The target was Cmr5, a protein associated with the CRISPR type III-B/RAMP module, from Gammaproteobacteria.

Target sequence: MQPRSQIVATAAFERINSRKDKSIEENKKYATLAHKLPTMVLQNGLAQATGFLLAKSEDHHKALLEDLTAVFKQVDAKLANIADDDKGEALHNEIIQSDLHQIMRYTREALEIAGWLRRYVQGVLKIDATGEVNDDHHNPAEAK

Starting design, a 63-residue minibinder: DIREELQRLFMRRFYLFRERIKDEDDLDTLNFSLRSFKRMVENGSSPEYLMMYIRGFIRFFSQ

Co-folded model of the target and the binder:
Amino acid sequence: MQPRSQIVATAAFERINSRKDKSIEENKKYATLAHKLPTMVLQNGLAQATGFLLAKSEDHHKALLEDLTAVFKQVDAKLANIADDDKGEALHNEIIQSDLHQIMRYTREALEIAGWLRRYVQGVLKIDATGEVNDDHHNPAEAK
Amino acid sequence: DIREELQRLFMRRFYLFRERIKDEDDLDTLNFSLRSFKRMVENGSSPEYLMMYIRGFIRFFSQ
């Protein structure tokens, strides 16, 4: 059995690694959004953050919310059975139905997930914290 | 009733933001935040969680 931190990291890696098939332009939009996610959660709360992602309807907003959903389903037993084919609607609905203890737990989990997504955006997709492509002429995902 | 006071607080701030926001996508986001708040009230969310939501709502749309 993996420690929880390894489960989060592995799940997040699988989501980011699968994005290597997307265009650089789409991944820059995703990366910009993933960079902002921890700040949105900390300053505005998880419910506002997931609501914003759900309301915007663009591909990279939905992709980030789907990635959050996929990782949440692996790391929080309460969320294991929520839908994952609805562009994040089920996740947002669970968040706004949560009690105070649940929302505090989900917030800590979301911050951990977002941290790994940001790291993999930089390390796998080669897009730095400013949204600029930082290519060292090697693909680190191929070096795994 | 604290829950009624929180609903009045949310609606006051909602209408102030709606008056200022011109972008249609930002208005859609604002309206979604209202729908989510109403569902939280209907679900019986605690006053503490409602206040957390309102604070995040105000901070988000004040930028």

The site was mostly helical, spanning target residues from Q43 to E58 and from H92 to I103, and the binder faced it with helices 2 and 3. All structures and binding outcomes were computed from modelled interfaces, and none was measured.

## Candidate 1

Following N43→E + E48→R + G56→S, the predicted complex was far less stable. Binder N43 had grazed target I96 and Q97, E48 had rested on L100, and G56 had lain near Q43, N44 and Q48. The variant could not be placed reliably, and the altered charges could not be separated from the added bulk at position 56.

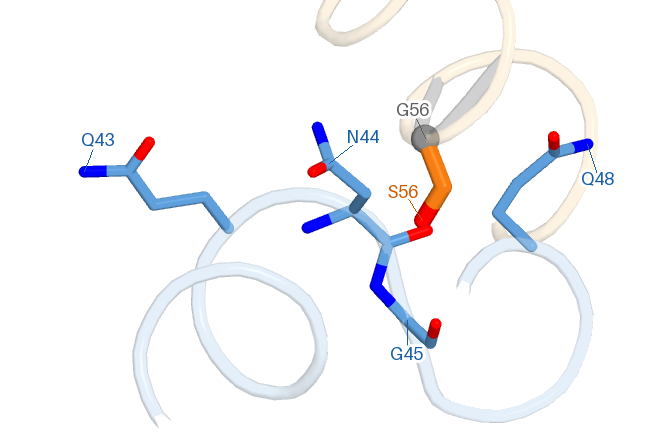
G56→S near target Q43, N44, G45 and Q48, overlaid on the earlier pose, with the old side chain gray, the new one orange and target residues blue. Only one of the repeated predictions is pictured each time, with dashes for its possible hydrogen bonds; some don't hold up in repeat predictions, and the text doesn't count them.

## Candidate 2

Y49→F greatly diminished predicted binding. The helix 3 tyrosine had hydrogen-bonded to the backbone of target I95 and packed against S98 and I103. Phenylalanine kept that packing and added I96, but lacked the hydroxyl, and binder S33 also lost its hydrogen bond to target Q48. A large ring without its polar anchor may have seated poorly here.

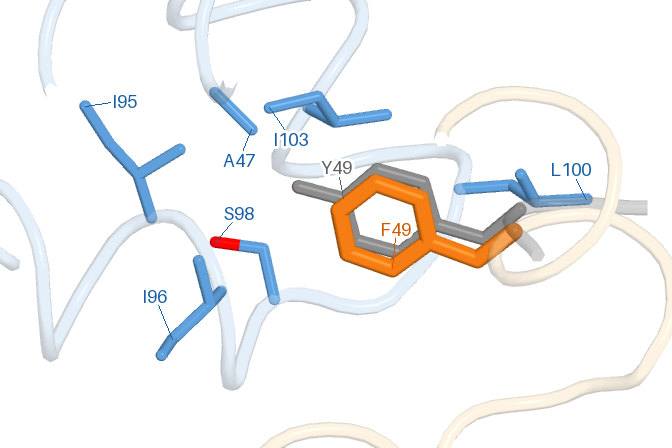
Y49→F among target I95, I96, S98, L100 and I103.

## Candidate 3

The complex bearing T29→R was likely about as tight as before. On helix 2, threonine had touched target F52. Arginine also reached A55 and K56, and hydrogen-bonded to H61 and the F52 backbone. The salt bridge to target K56 passed from binder D26 to D25. The added contacts brought no evident gain, so the swap was not kept.

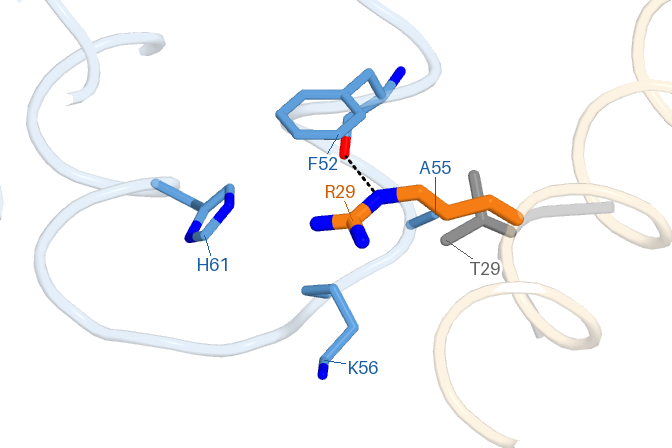
T29→R beside target F52, A55, K56 and H61.

## Candidate 4

Taken on its own, R59→K appeared neutral for predicted binding and was not kept. The helix 3 arginine had lain against target Q43 and hydrogen-bonded to its backbone, whereas lysine only brushed Q43 and N44. That bond therefore seemed dispensable.

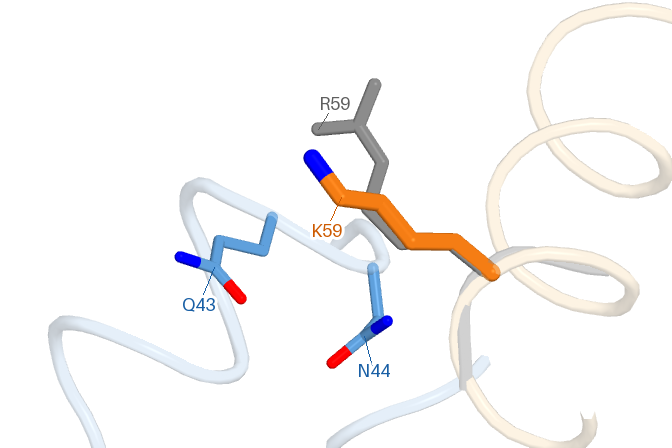
R59→K beside target Q43 and N44.

## Candidate 5

With N43→D in place, the binder was predicted to fall far short of the working design. The helix 2 asparagine had made only glancing contact with target I96 and Q97, yet the variant had no dependable pose. Aspartate is similar in size, so its negative charge was the likelier cause, consistent with the glutamate in candidate 1.

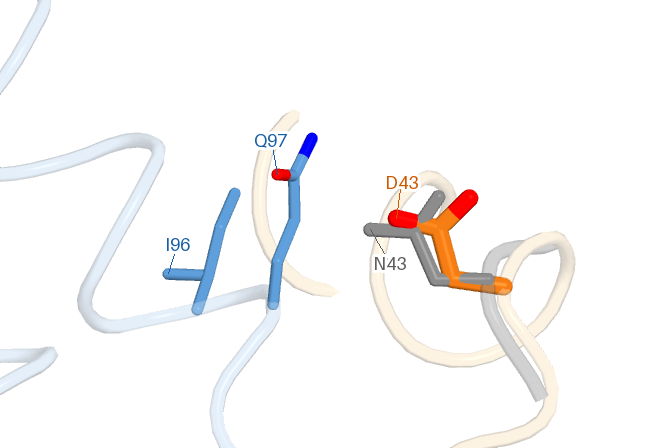
N43→D near target I96 and Q97.

## Candidate 6

The effect of Y53→R on predicted target engagement was a large reduction. This helix 3 tyrosine had packed against target A47 and Q48 and hydrogen-bonded to Q48. With arginine, the binding mode was uncertain. A flexible, charged chain was probably a poor substitute for a flat ring against this helical surface.

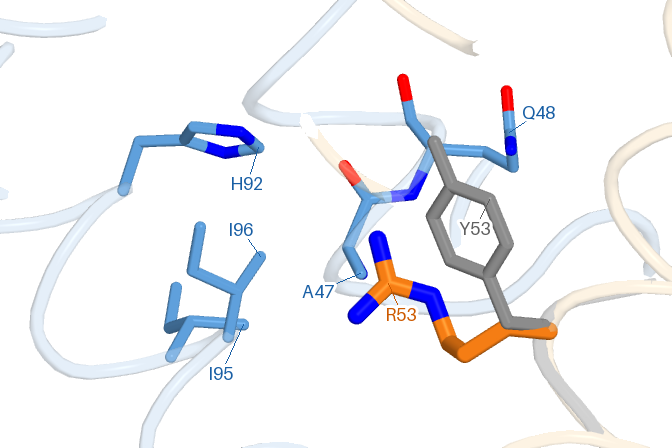
Y53→R overlaid on the earlier pose, near target A47, Q48, H92, I95 and I96.

## Candidate 7

After R59→E, the modelled complex was much less stable. Glutamate gave up arginine's backbone bond to target Q43 and only skimmed Q43 and N44. Lysine had done the same without penalty, so the contacts did not explain the loss, which pointed instead to the negative charge.

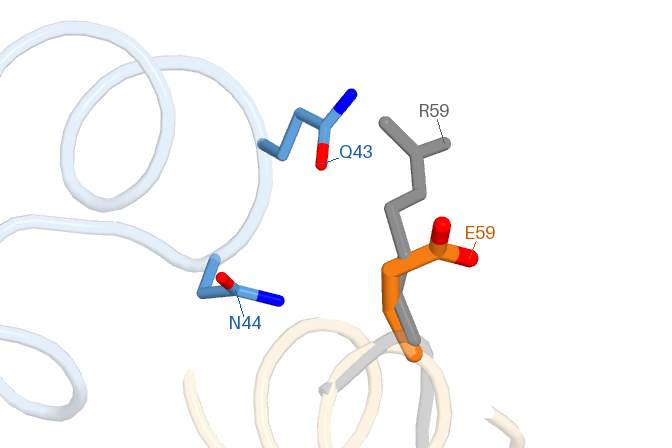
R59→E beside target Q43 and N44.

## Candidate 8

S36→W sharply reduced expected binding. The helix 2 serine had hydrogen-bonded to target H92 while lying against I96. No trustworthy pose emerged with tryptophan, which was probably too large for a position so close to the target.

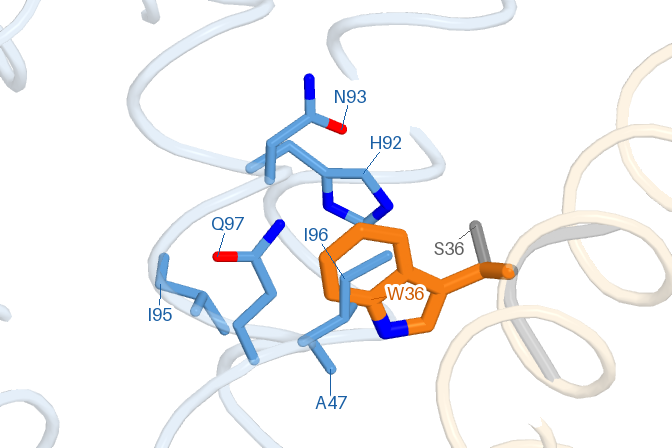
S36→W overlaid on the earlier pose, near target A47, H92, N93, I95, I96 and Q97.

## Candidate 9

The complex bearing F32→L was predicted to be tighter, and this became the working design. On helix 2, phenylalanine had contacted target G51, L54, A55 and H92. Leucine kept all but H92, and binder D25 came to rest against target K56. The smaller hydrophobic side chain may have fitted the shallow surface around G51 and A55 more comfortably.

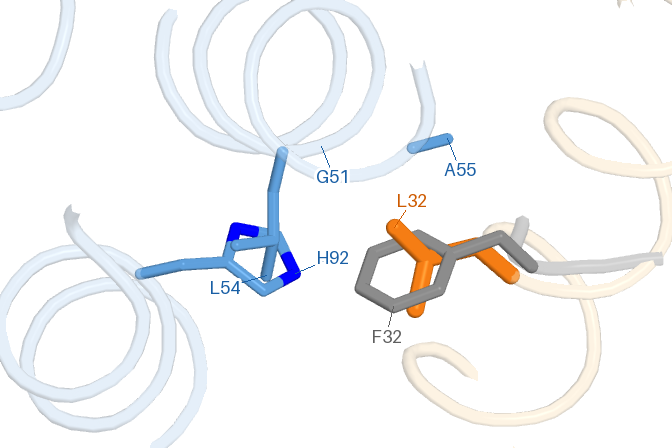
F32→L beside target G51, L54, A55 and H92.

## Candidate 10

By itself, R39→Q appeared to leave predicted binding unchanged and was not adopted. Glutamine preserved this helix 2 position's packing on target I96 but lost arginine's hydrogen bond to N93, and binder E48 drew away from target L100. Neither lost contact seemed essential.

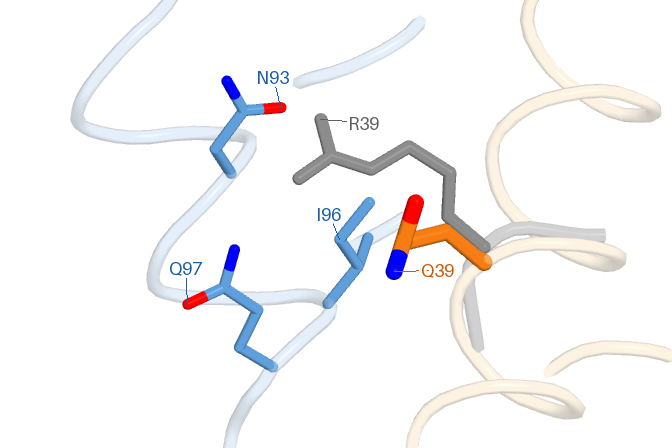
R39→Q near target N93, I96 and Q97.

## Candidate 11

With L32→Q + R39→D + Y49→L, the binder was predicted to perform far worse than the working design, and its placement was unresolved. The swaps put a polar amide against target G51, L54 and A55, set an acid beside I96, and removed the hydroxyl that had bonded to the I95 backbone. Their separate effects were unknown.

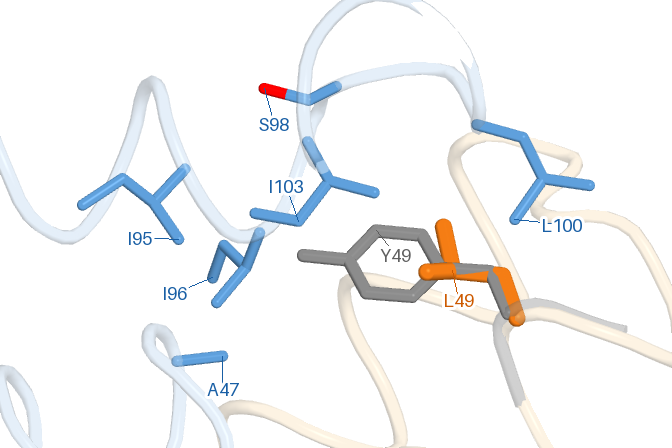
Y49→L overlaid on the earlier pose, near target A47, I95, I96, S98, L100 and I103.

## Candidate 12

Under L32→E + R39→N + S45→H, computed target engagement fell steeply, and no reliable pose remained. Burying glutamate where leucine had covered target G51, L54 and A55 would be costly. However, asparagine also replaced the arginine that reached N93 and I96, and histidine enlarged a binder loop residue that had grazed I96, so no single cause was established.

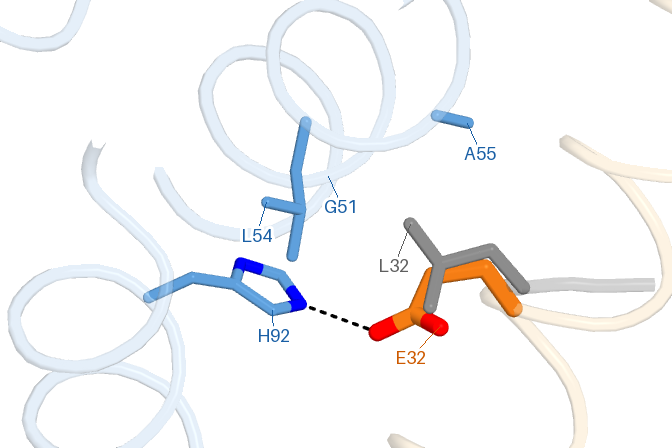
L32→E near target G51, L54, A55 and H92.

## Candidate 13

Following R39→Q + Y49→F + F57→S, the predicted complex was less stable. Q39 kept target I96 but lost N93, while F49 kept S98 and I103 but lost L100 and the I95 backbone bond. On helix 3, S57 hydrogen-bonded to target Q48, which phenylalanine had scarcely reached. Packing on Q48 also shifted from binder F60 to Y53. Given the earlier single swaps, Y49→F was the likeliest liability.

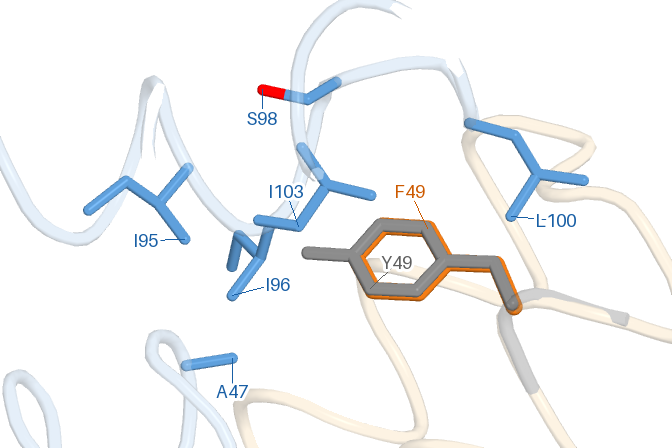
Y49→F among target A47, I95, I96, S98, L100 and I103.

## Candidate 14

T29→V + R39→Q + R59→S enhanced predicted binding, and all three swaps joined L32 in the working design. Valine retained threonine's packing on target F52 and A55 and added K56, plausibly because a methyl suited this largely nonpolar surface better than a hydroxyl. Q39 again kept I96 without the N93 bond. S59 hydrogen-bonded to N44 in place of arginine's bond to the Q43 backbone. R39→Q had been neutral alone, but neither of the other swaps was isolated, so the gain belonged to the set.

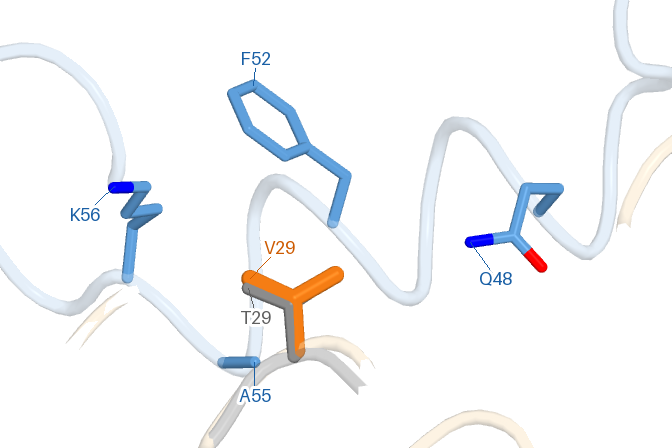
T29→V beside target Q48, F52, A55 and K56.

## Candidate 15

The complex bearing Y49→V was likely no different in stability from the working design, which kept its tyrosine. Valine gave up the I95 backbone bond and S98, and packed against target D99, L100 and I103. Binder S59 gained a hydrogen bond to the Q43 backbone. The hydroxyl was therefore not indispensable: a compact hydrophobic residue apparently found an alternative fit that phenylalanine had not, albeit in a different background.

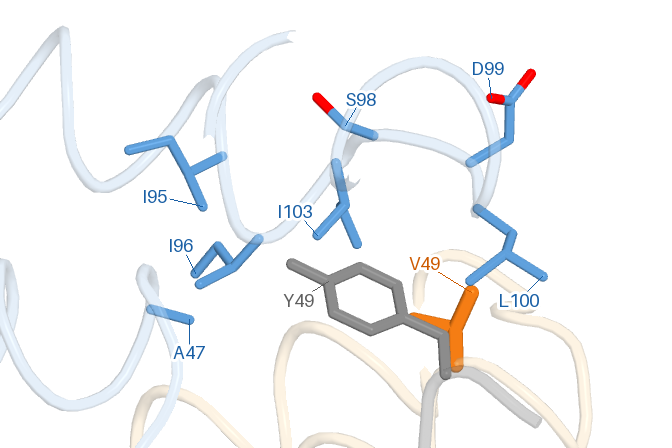
Y49→V among target I95, S98, D99, L100 and I103.

## Candidate 16

Taken together, D28→Y + L32→G + Y49→R appeared strongly unfavorable for predicted binding, with no convincing pose. Tyrosine added bulk where helix 2 had just touched target A55. Glycine removed the side chain covering G51, L54 and A55 and could have loosened that helix, while arginine brought charge toward I103. Any of these could have contributed.

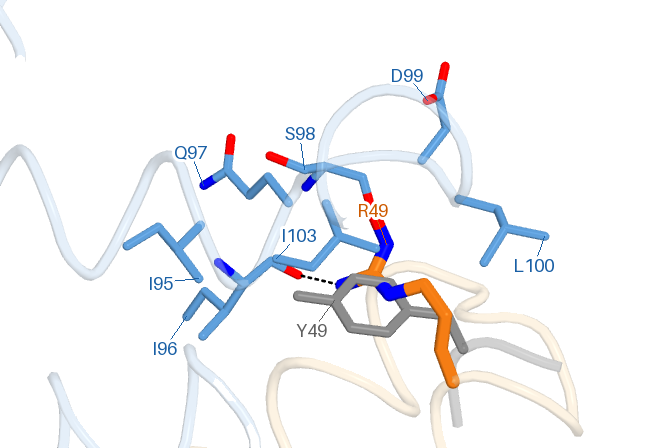
Y49→R near target I95, I96, Q97, S98, L100 and I103.

## Candidate 17

With Q63→F in place, the binder was predicted to underperform the working design. The terminal glutamine had lightly touched target Q43 and N44, whereas phenylalanine made no persistent target contact. An exposed hydrophobic ring may have been unfavorable, though so small a contact change explained little.

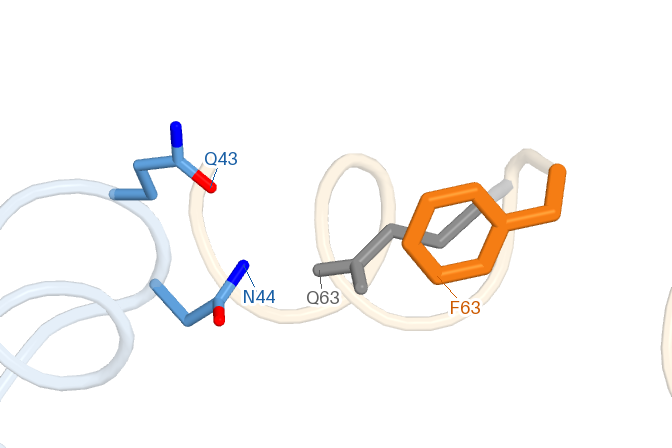
Q63→F near target Q43 and N44.

## Candidate 18

The effect of Q39→R + G56→T + F60→H on predicted engagement was a large loss, and the pose became uncertain. Arginine beside target I96 had been tolerated earlier, so suspicion fell on the helix 3 swaps. Threonine may have crowded target Q43, N44 and Q48, as serine may have in candidate 1. Histidine replaced the ring packed against N44, Q48 and F52 with a smaller, more polar one.

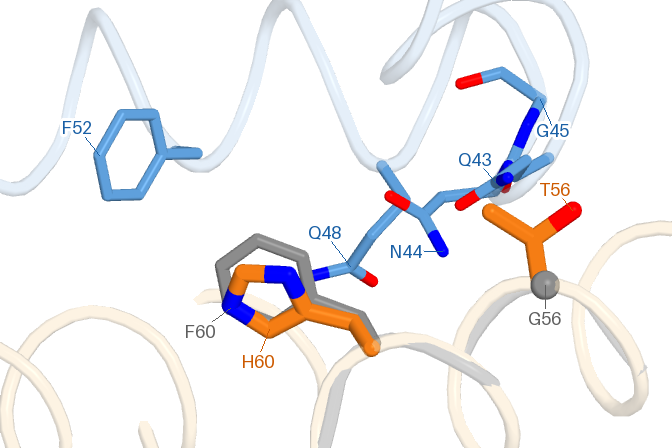
F60→H and G56→T overlaid on the earlier pose, near target Q43, N44, G45, Q48 and F52.

## Candidate 19

After L32→H + S36→N + F60→V, the modelled complex was far less stable and had no well-defined arrangement. Histidine added polarity against target G51, L54 and A55, asparagine enlarged the serine bonded to H92, and valine offered less surface to N44, Q48 and F52. With all these contacts altered at once, the loss could not be apportioned.

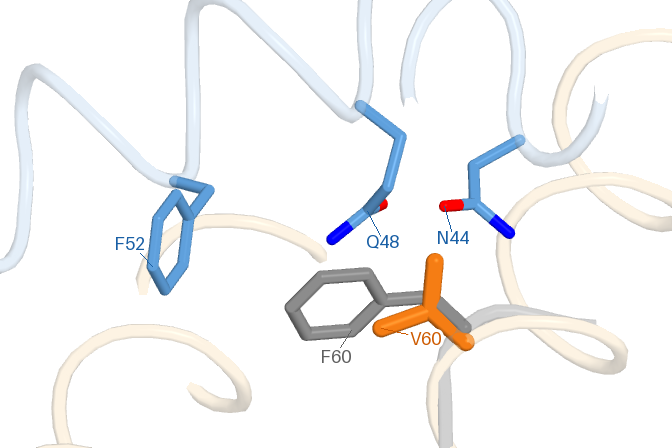
F60→V overlaid on the earlier pose, near target N44, Q48 and F52.

## Final design and the target's preferences

The best design was candidate 14, carrying T29→V + F32→L + R39→Q + R59→S. It was predicted to bind far better than the starting design, with a confidently modelled interface.

Final sequence: DIREELQRLFMRRFYLFRERIKDEDDLDVLNLSLRSFKQMVENGSSPEYLMMYIRGFISFFSQ

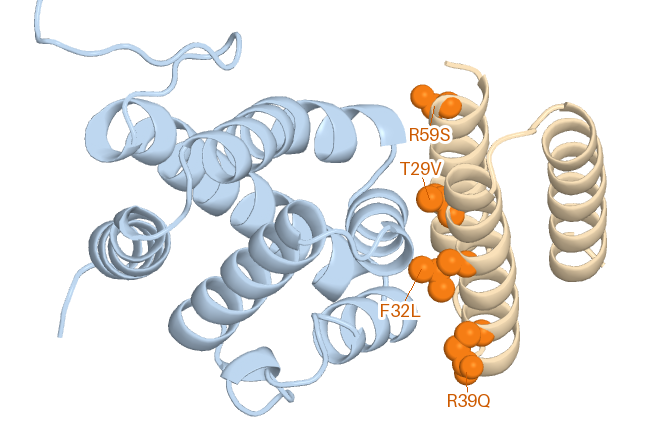
The whole final complex, with the target pale blue, the binder pale orange and side chains differing from the start as orange spheres.

On binder helix 2, the predictions favored moderately sized hydrophobic residues against the target stretch from G51 to K56. Leucine at 32 was the only isolated improvement, while valine at 29 was supported as part of a set. Position 36 appeared to need a small side chain such as serine beside target H92, and position 39 accepted glutamine or arginine against I96. The final model also retained binder M40 on I96, the S33 hydrogen bond to Q48 and the D26 salt bridge to K56, although none of these binder residues was varied.

On helix 3, the predictions favored tyrosine or valine at 49 near target I103, and tyrosine at 53 against A47. Position 59 accommodated arginine, lysine or serine. Keeping G56 and F60 beside target N44 and Q48 also seemed preferable, on the weaker evidence of combined swaps.

The predictions disfavored acids at binder positions 43 and 59, tryptophan at 36, arginine at 53, and phenylalanine at 49 or 63. Polar residues or glycine at 32 were tried only in combinations, all of which were predicted to bind far worse.